# A nanobody against uroporphyrinogen-III synthase: design review

Target, uroporphyrinogen-III synthase: MNQANQLVDLIRKYNGIPYVAPTIELRPCQNKKKILKILNRIFNTQIDYLIFKSVNAVFFFLSCLHSLHQKENFLKKLNKANIIAIGPKTNAELKNNGIMASLIPNKYNSEGIFETLKEKNLMGKIVVIPQPKKIRNSLAKKLRDFGAKVFTIPVYEITLPKDYFKVLTLIRDIINGKINIITFTSSSSAINLVRVARKNKLDIELRKSLNKCMIAVIGPVTQKTLENLGVKSNIIPKEYTIEAMINSLIKFLNQEREKD

Starting binder, a 121-residue nanobody (VHH): QVQLQESGGGLVQPGGSLRLSCAASGRISDNYRMSWFRQAPGKEREFVATAFWNGRVTFYADSVQGRFTVSRDNAKNTVYLQMNSLKPEDTAVYYCAIRNGSVGDGGKRYWGQGTQVTVSS

Folding the sequences together gives this model.
Amino acid sequence: MNQANQLVDLIRKYNGIPYVAPTIELRPCQNKKKILKILNRIFNTQIDYLIFKSVNAVFFFLSCLHSLHQKENFLKKLNKANIIAIGPKTNAELKNNGIMASLIPNKYNSEGIFETLKEKNLMGKIVVIPQPKKIRNSLAKKLRDFGAKVFTIPVYEITLPKDYFKVLTLIRDIINGKINIITFTSSSSAINLVRVARKNKLDIELRKSLNKCMIAVIGPVTQKTLENLGVKSNIIPKEYTIEAMINSLIKFLNQEREKD
Amino acid sequence: QVQLQESGGGLVQPGGSLRLSCAASGRISDNYRMSWFRQAPGKEREFVATAFWNGRVTFYADSVQGRFTVSRDNAKNTVYLQMNSLKPEDTAVYYCAIRNGSVGDGGKRYWGQGTQVTVSS
């Protein structure tokens, strides 16, 4: 919410039409029996690494533990674990819940986490990764290839929003040229936008229209996802935060006002 | 490499309207950005308006907001400045500028020769 407000205020300052990137619905995972089964297996072990790849993973994991009455039990298991936050915003969310990350990688992506861990002896180490349901996890595969026992926990799912027609309206506004600047703060929002467009036979027109917009992305993963969807992004920050993305966008826009 | 030709300037009474054109030729990228600047006698050149590619993103100086409209015709590589409700303080030489290059760091900016706009009774 606060990040969306910052973006809207910024776009209005630069006489852009604010339209928050497509709304997807993030839902707590409904299969609590599966999660509890995974937790019970973990409780019989010493957790070596707990990896959070997003702010949402932190929020939904802790919410899930609370609803299962397992939060205190799990936090006790973390006494000697190395807690890895993918980036500063994820670490800030952990801090808000009284949890200190021990590591933040130099690159705020799965590759950066892997680069940090690959020089360690991972054989037999217990690694826990809260994540969305139905996500292929290349980091988990790489860590398993290096001998780690990796538990992925599906703590939320990404689905079409309740107001499916809001996404259709956004797609039509993009196609009709009403949207000037688009930000993508996640690969999932880009994929969902194209998926809804495809379901309505608008994907070709959407792709053409997106390539006429100014597109800012939060980082290289989102950039790569858009590239695979046939959409060229224009602005990518050096740091993968919404603030850095907004500042890069501001800098790009302001350079046109300068005489030289 | 890139050449700009402004036209449409002239003498107009306060409250009147003018439409400036800027035609670009030469090597022009898909992501070019065109801007209007103006320079009154004895003053520094100042920003007026910008249109990013395909005209979807535009900016205006505070002094012209609501009175001036920038638009583009990409088929003709031409940018227009529609100037309404003109005031004597709008009197200046108006310059077109194009930035032709990659996104992010910007490219070299090229300037036109300018066209005179005079708002006087």

The site centers on the target's C-terminal helix, including F252, L253, E256 and R257, and the tail that follows it. Nearby lie M214 and I181 on strands, N180 and N234 in loops, and Y14 near the N-terminus. The binder's CDR2 covers the hydrophobic part, arginines from CDR1 and CDR3 converge on target E256, and framework residues meet the tail. Numbering is sequential along each chain, not by an antibody scheme.

All structures and outcomes here are computed rather than measured, and each change in binding reflects how a predictive model rates that variant's interface. Every round modifies the best design so far, called the parent, and all changes are to the binder.

## Round 1: R33L, R99V and G104A

R33 in CDR1 and R99 in CDR3 both form salt bridges with target E256, and R33 also lies against target F252. G104 in CDR3 only grazes F252.

The calculation disfavors the variant, and the starting design remains the parent. The model cannot place this binder reliably, so its contacts are unknown. Replacing two arginines with hydrophobic residues plausibly deprives E256 of charge partners, though no single change can be blamed.

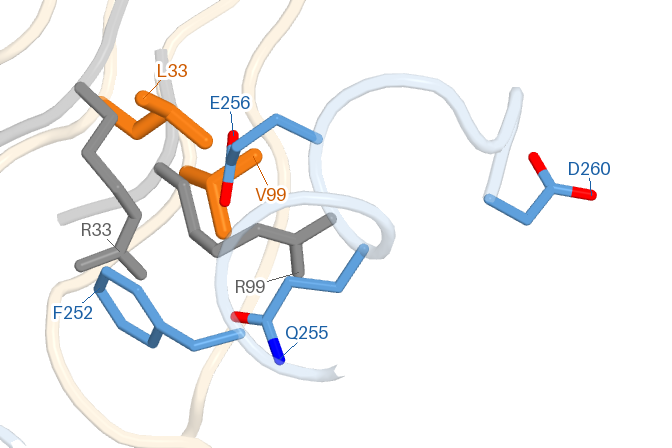
R33L and R99V, with the variant laid onto the parent's pose near target F252, Q255, E256 and D260; in these close-ups old side chains are gray, new ones orange and target residues blue. The close-ups each come from a single predicted structure, whose polar contacts are dashed; the text follows the consensus of the predictions, so the two can differ.

## Round 2: S35D

S35 in CDR1 makes marginal contact with target E256.

This variant underperforms in silico and is dropped. No dependable complex emerges, but the likely cause is repulsion: aspartate puts a negative charge beside the target's glutamate.

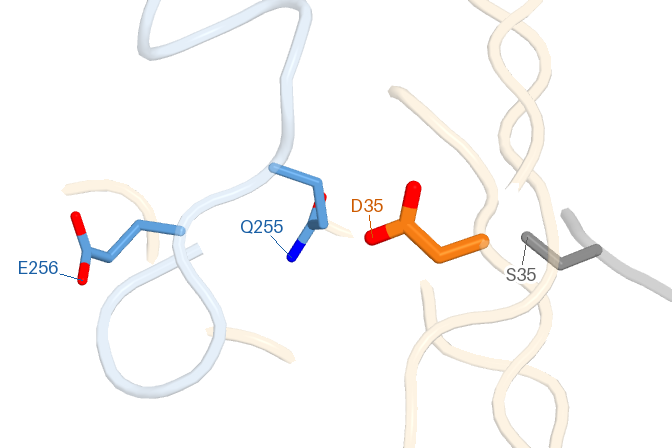
S35D beside target Q255 and E256.

## Round 3: G104D

G104, which brushes target F252, gains an acidic side chain.

The calculation finds little difference, and the parent stays. D104 just reaches target I236. The position seems peripheral enough to accept a charge without profiting from it.

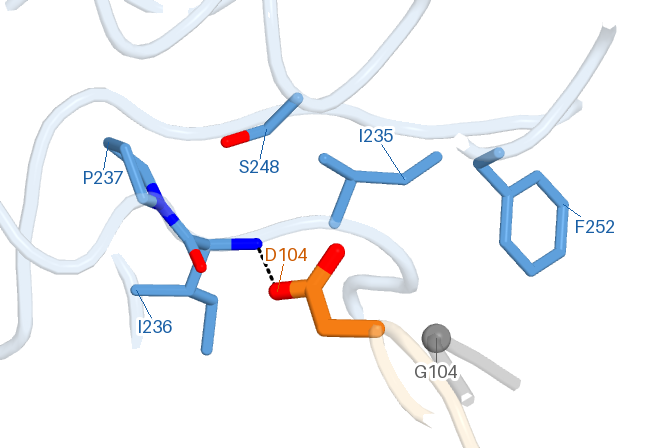
G104D near target I236, P237, S248 and F252.

## Round 4: F52H, F59L and G104S

In CDR2, F52 sits against target M214, F252, L253 and E256, while F59 touches target Y14 and L253. G104 skims F252.

In silico the variant is about level with the parent, and it is not kept. H52 stays against M214, F252 and L253, gives up E256, and hydrogen bonds to the L253 backbone. L59 keeps L253 but loses Y14, and S104 has no lasting contact. Histidine's flat ring may stand in for phenylalanine, although gains and losses could be canceling.

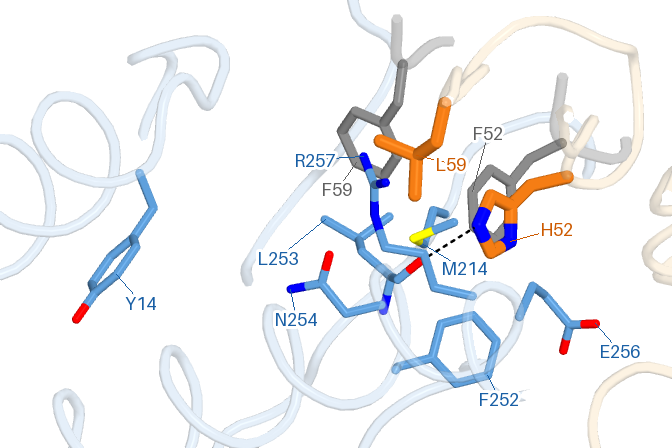
F52H and F59L among target Y14, M214, F252, L253, E256 and R257.

## Round 5: T50Y, R99W and G104M

T50 in CDR2 rests against target E256, R99 forms a salt bridge with the same glutamate, and G104 lies at the edge of target F252.

The combination is disfavored by the calculation, leaving the parent in place. Its binding geometry is uncertain. Two large aromatics may crowd E256 just as it loses a positive partner, and a contribution from M104 cannot be excluded.

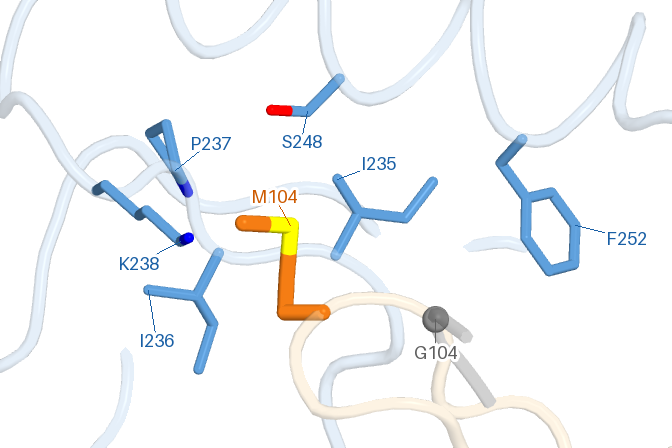
G104M near target I236, P237, K238 and F252.

## Round 6: S35T, V57I and V103S

S35 is in faint contact with target E256. V57 in CDR2 nestles against target N180, I181 and M214, and V103 in CDR3 leans on target N234 and F252.

This variant outperforms the parent in silico, and all three changes carry forward. T35 hydrogen bonds to E256, I57 meets the same residues as valine did, and S103 keeps only a light touch on its neighbors. Binder R33 also gains a hydrogen bond to target Q255. A better-placed hydroxyl at 35 and fuller packing at 57 are both plausible explanations, but neither is tested alone.

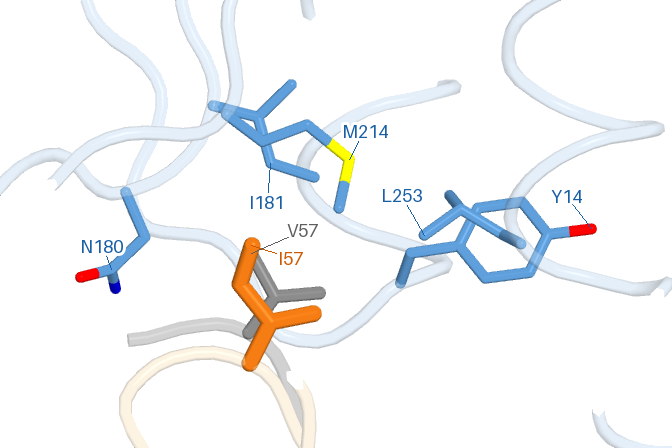
V57I with target Y14, N180, I181, M214 and L253.

## Round 7: F52V, S102L and R109Q

F52 occupies the hydrophobic patch around target M214, F252 and L253. S102 in CDR3 grazes target N234 and F252. R109, also in CDR3, forms salt bridges with target E256 and D260 and hydrogen bonds to the backbone of target E256 and E258.

The calculation strongly disfavors this set, and it is discarded. The model finds no convincing placement. Valine probably underfills the patch, and glutamine cannot form salt bridges, so either could explain the drop; the effect of L102 is unknown.

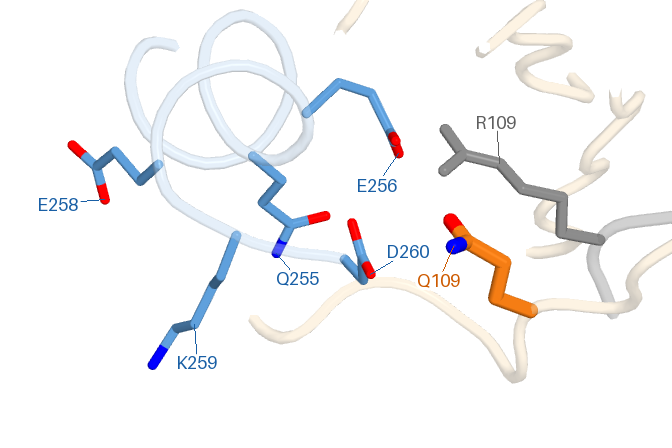
R109Q alongside target Q255, E256, E258, K259 and D260.

## Round 8: T35I and R109N

T35 hydrogen bonds to target E256, while R109 engages both that glutamate and the acidic tail beyond it.

The pair underperforms by a wide margin in silico, so the round 6 design stays the parent. There is no trustworthy complex to inspect. Isoleucine lacks the hydroxyl and asparagine lacks arginine's charge and reach, so both changes probably strip polar support from E256.

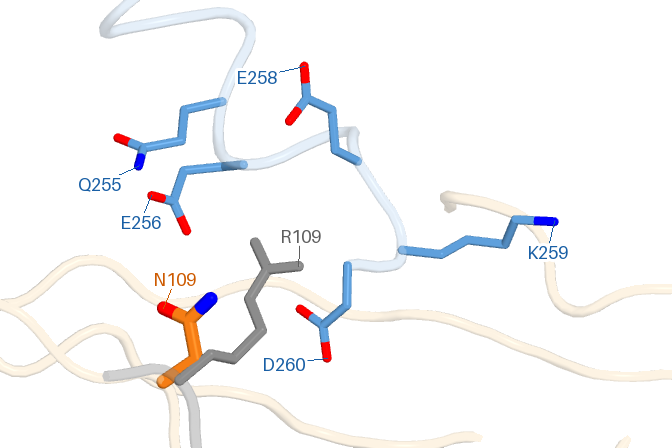
R109N, with the variant laid onto the parent's pose near target E256, E258, K259 and D260.

## Round 9: R99E

In the current parent, R99 lies along target Q255 and forms a salt bridge with target E256.

On its own, this change is heavily disfavored by the calculation and is not retained. The binder's position becomes uncertain. Charge reversal likely turns attraction to E256 into repulsion, and rounds 1 and 5, which also remove this arginine, are consistent with a need for positive charge here.

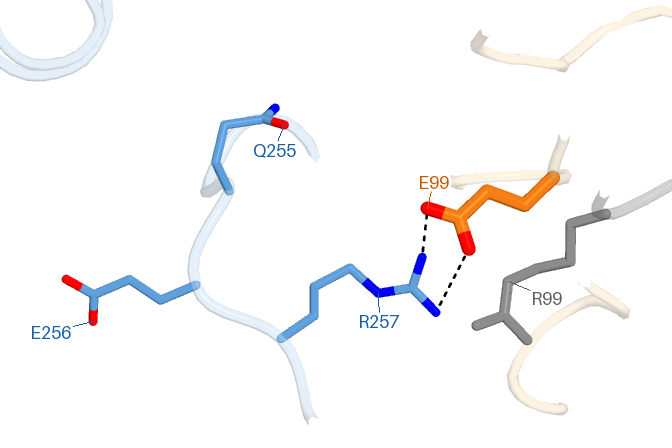
R99E near target Q255, E256 and R257.

## Round 10: N31Y

N31 in CDR1 has no persistent contact with the target.

The calculation favors the variant, which becomes the parent. Y31 hydrogen bonds to the backbone of target N211 and lies against target K232 and N234. The longer side chain apparently spans a gap that asparagine cannot, extending the interface into the neighboring surface.

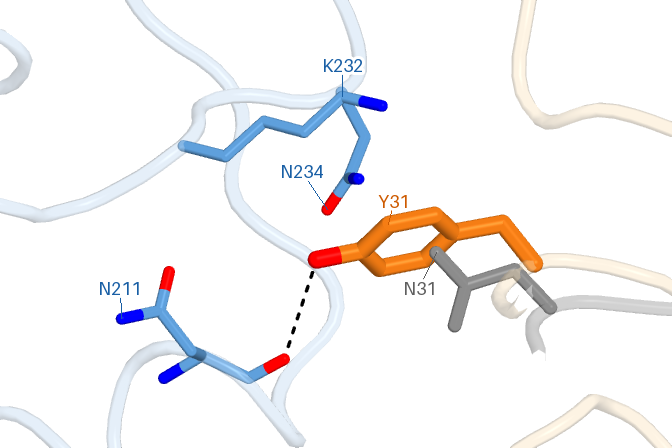
N31Y with target N211, K232 and N234.

## Round 11: Y31L, F52K and S103T

Y31 reaches target N211, K232 and N234, F52 sits in the patch around target M214, and S103 lightly touches target F252.

In silico the variant falls far below the parent and is set aside, with no reliable model of the complex. Leucine cannot make tyrosine's hydrogen bond, and lysine brings a charge into a largely nonpolar patch. Both are likely costs, though they cannot be separated from each other or from S103T.

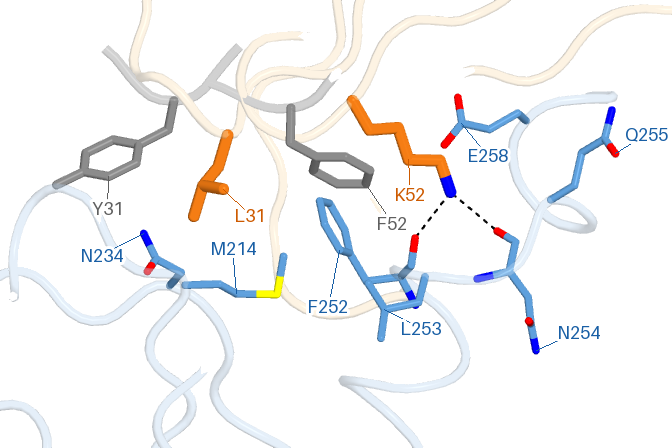
F52K and Y31L near target M214, N234, F252 and L253.

## Round 12: G55P

G55 sits in the CDR2 loop without a consistent target contact.

The calculation is essentially indifferent, and the parent is unchanged. P55 also stays clear of the target, while contacts shift elsewhere. Binder R33 gains a hydrogen bond to the target F252 backbone and binder R56 settles against target N180. Meanwhile T35 trades its hydrogen bond to E256 for simple contact, T50 loses E256, and Y31 loses N234. The loop appears to tolerate proline, with no net benefit.

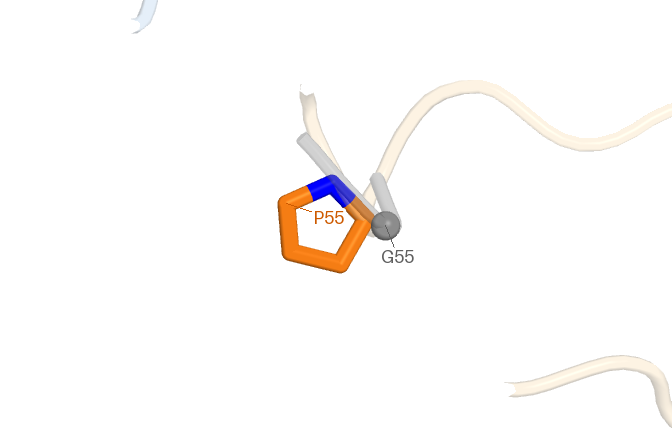
G55P, with no target residue close enough to be drawn.

## Round 13: S102G, G104D and G106H

All three positions are in CDR3. S102 rests on target N234, G104 grazes target N234, F252 and Q255, and G106 grazes Q255.

The variant performs much like the parent in silico and is not carried forward. G102 brushes N234 and F252, D104 makes no stable contact, and H106 remains at the fringe of Q255. Binder R33 loses its hydrogen bond to Q255. This stretch of the loop seems to contribute little.

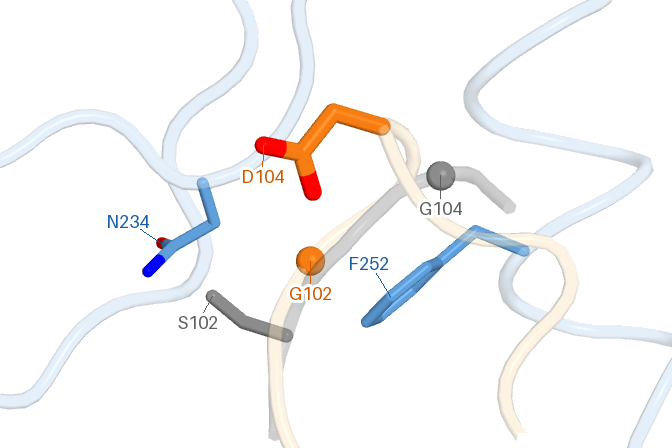
S102G and G104D near target N234 and F252.

## Round 14: T50P and G55P

T50 lies against target E256, and G55 remains away from the target.

The pair is favored by the calculation, and both changes are kept. P50 maintains the E256 contact, and P55 still has none. Elsewhere, binder W53 gains a hydrogen bond to the target C213 backbone, binder F37 and R56 gain contact with target R257 and N180 respectively, and Y31 loses N234. Since G55P alone is neutral on this parent, the gain points to T50P, by itself or together with P55. Proline restricts the backbone and may help CDR2 hold a suitable shape.

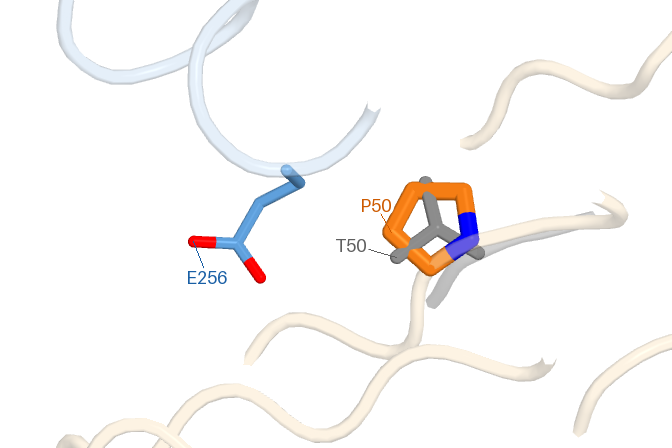
T50P beside target E256.

## The final design

The round 14 variant is the best overall, carrying N31Y, S35T, T50P, G55P, V57I and V103S.

Final sequence: QVQLQESGGGLVQPGGSLRLSCAASGRISDYYRMTWFRQAPGKEREFVAPAFWNPRITFYADSVQGRFTVSRDNAKNTVYLQMNSLKPEDTAVYYCAIRNGSSGDGGKRYWGQGTQVTVSS

It far outperforms the starting design in silico, although the predicted interface is only moderately confident.

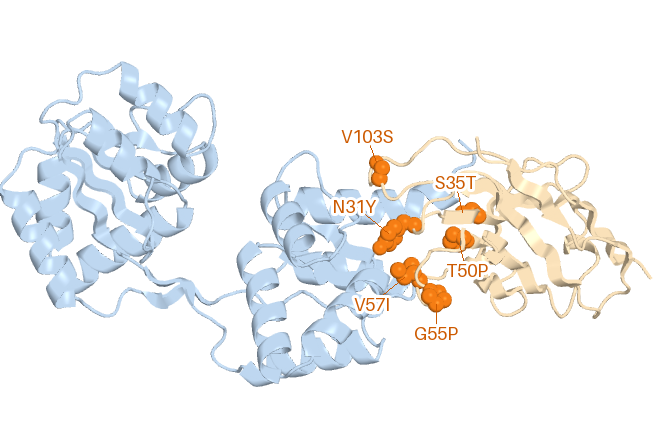
The final complex, with the target pale blue, the binder pale orange and the side chains that differ from the start as orange spheres.

## What this target wants

The predictions favor positive charge and hydrogen bond donors around target E256, supplied by binder R33, R99, R109 and T35. The evidence is most direct for R99, since R33 and R109 change only in combinations. Acidic residues at 35 or 99 are disfavored, as is every variant that removes one of these arginines.

Over target M214, F252 and L253, the predictions favor a ring at binder position 52: phenylalanine or histidine is accommodated, while variants with valine or lysine fare poorly. W53 and I57 extend that hydrophobic cover. Tyrosine at 31 improves predicted binding, apparently by reaching target N211 and K232. Position 50 appears to suit compact proline, with bulky tyrosine seen only in a disfavored combination.

Framework F37, F47 and E44 meet target R257 through K259 in the model but remain untested. Binder positions 55, 102, 104 and 106 accept some substitutions with little computed effect, so the predictions favor concentrating on the partners of E256, the CDR2 patch and the reach of CDR1.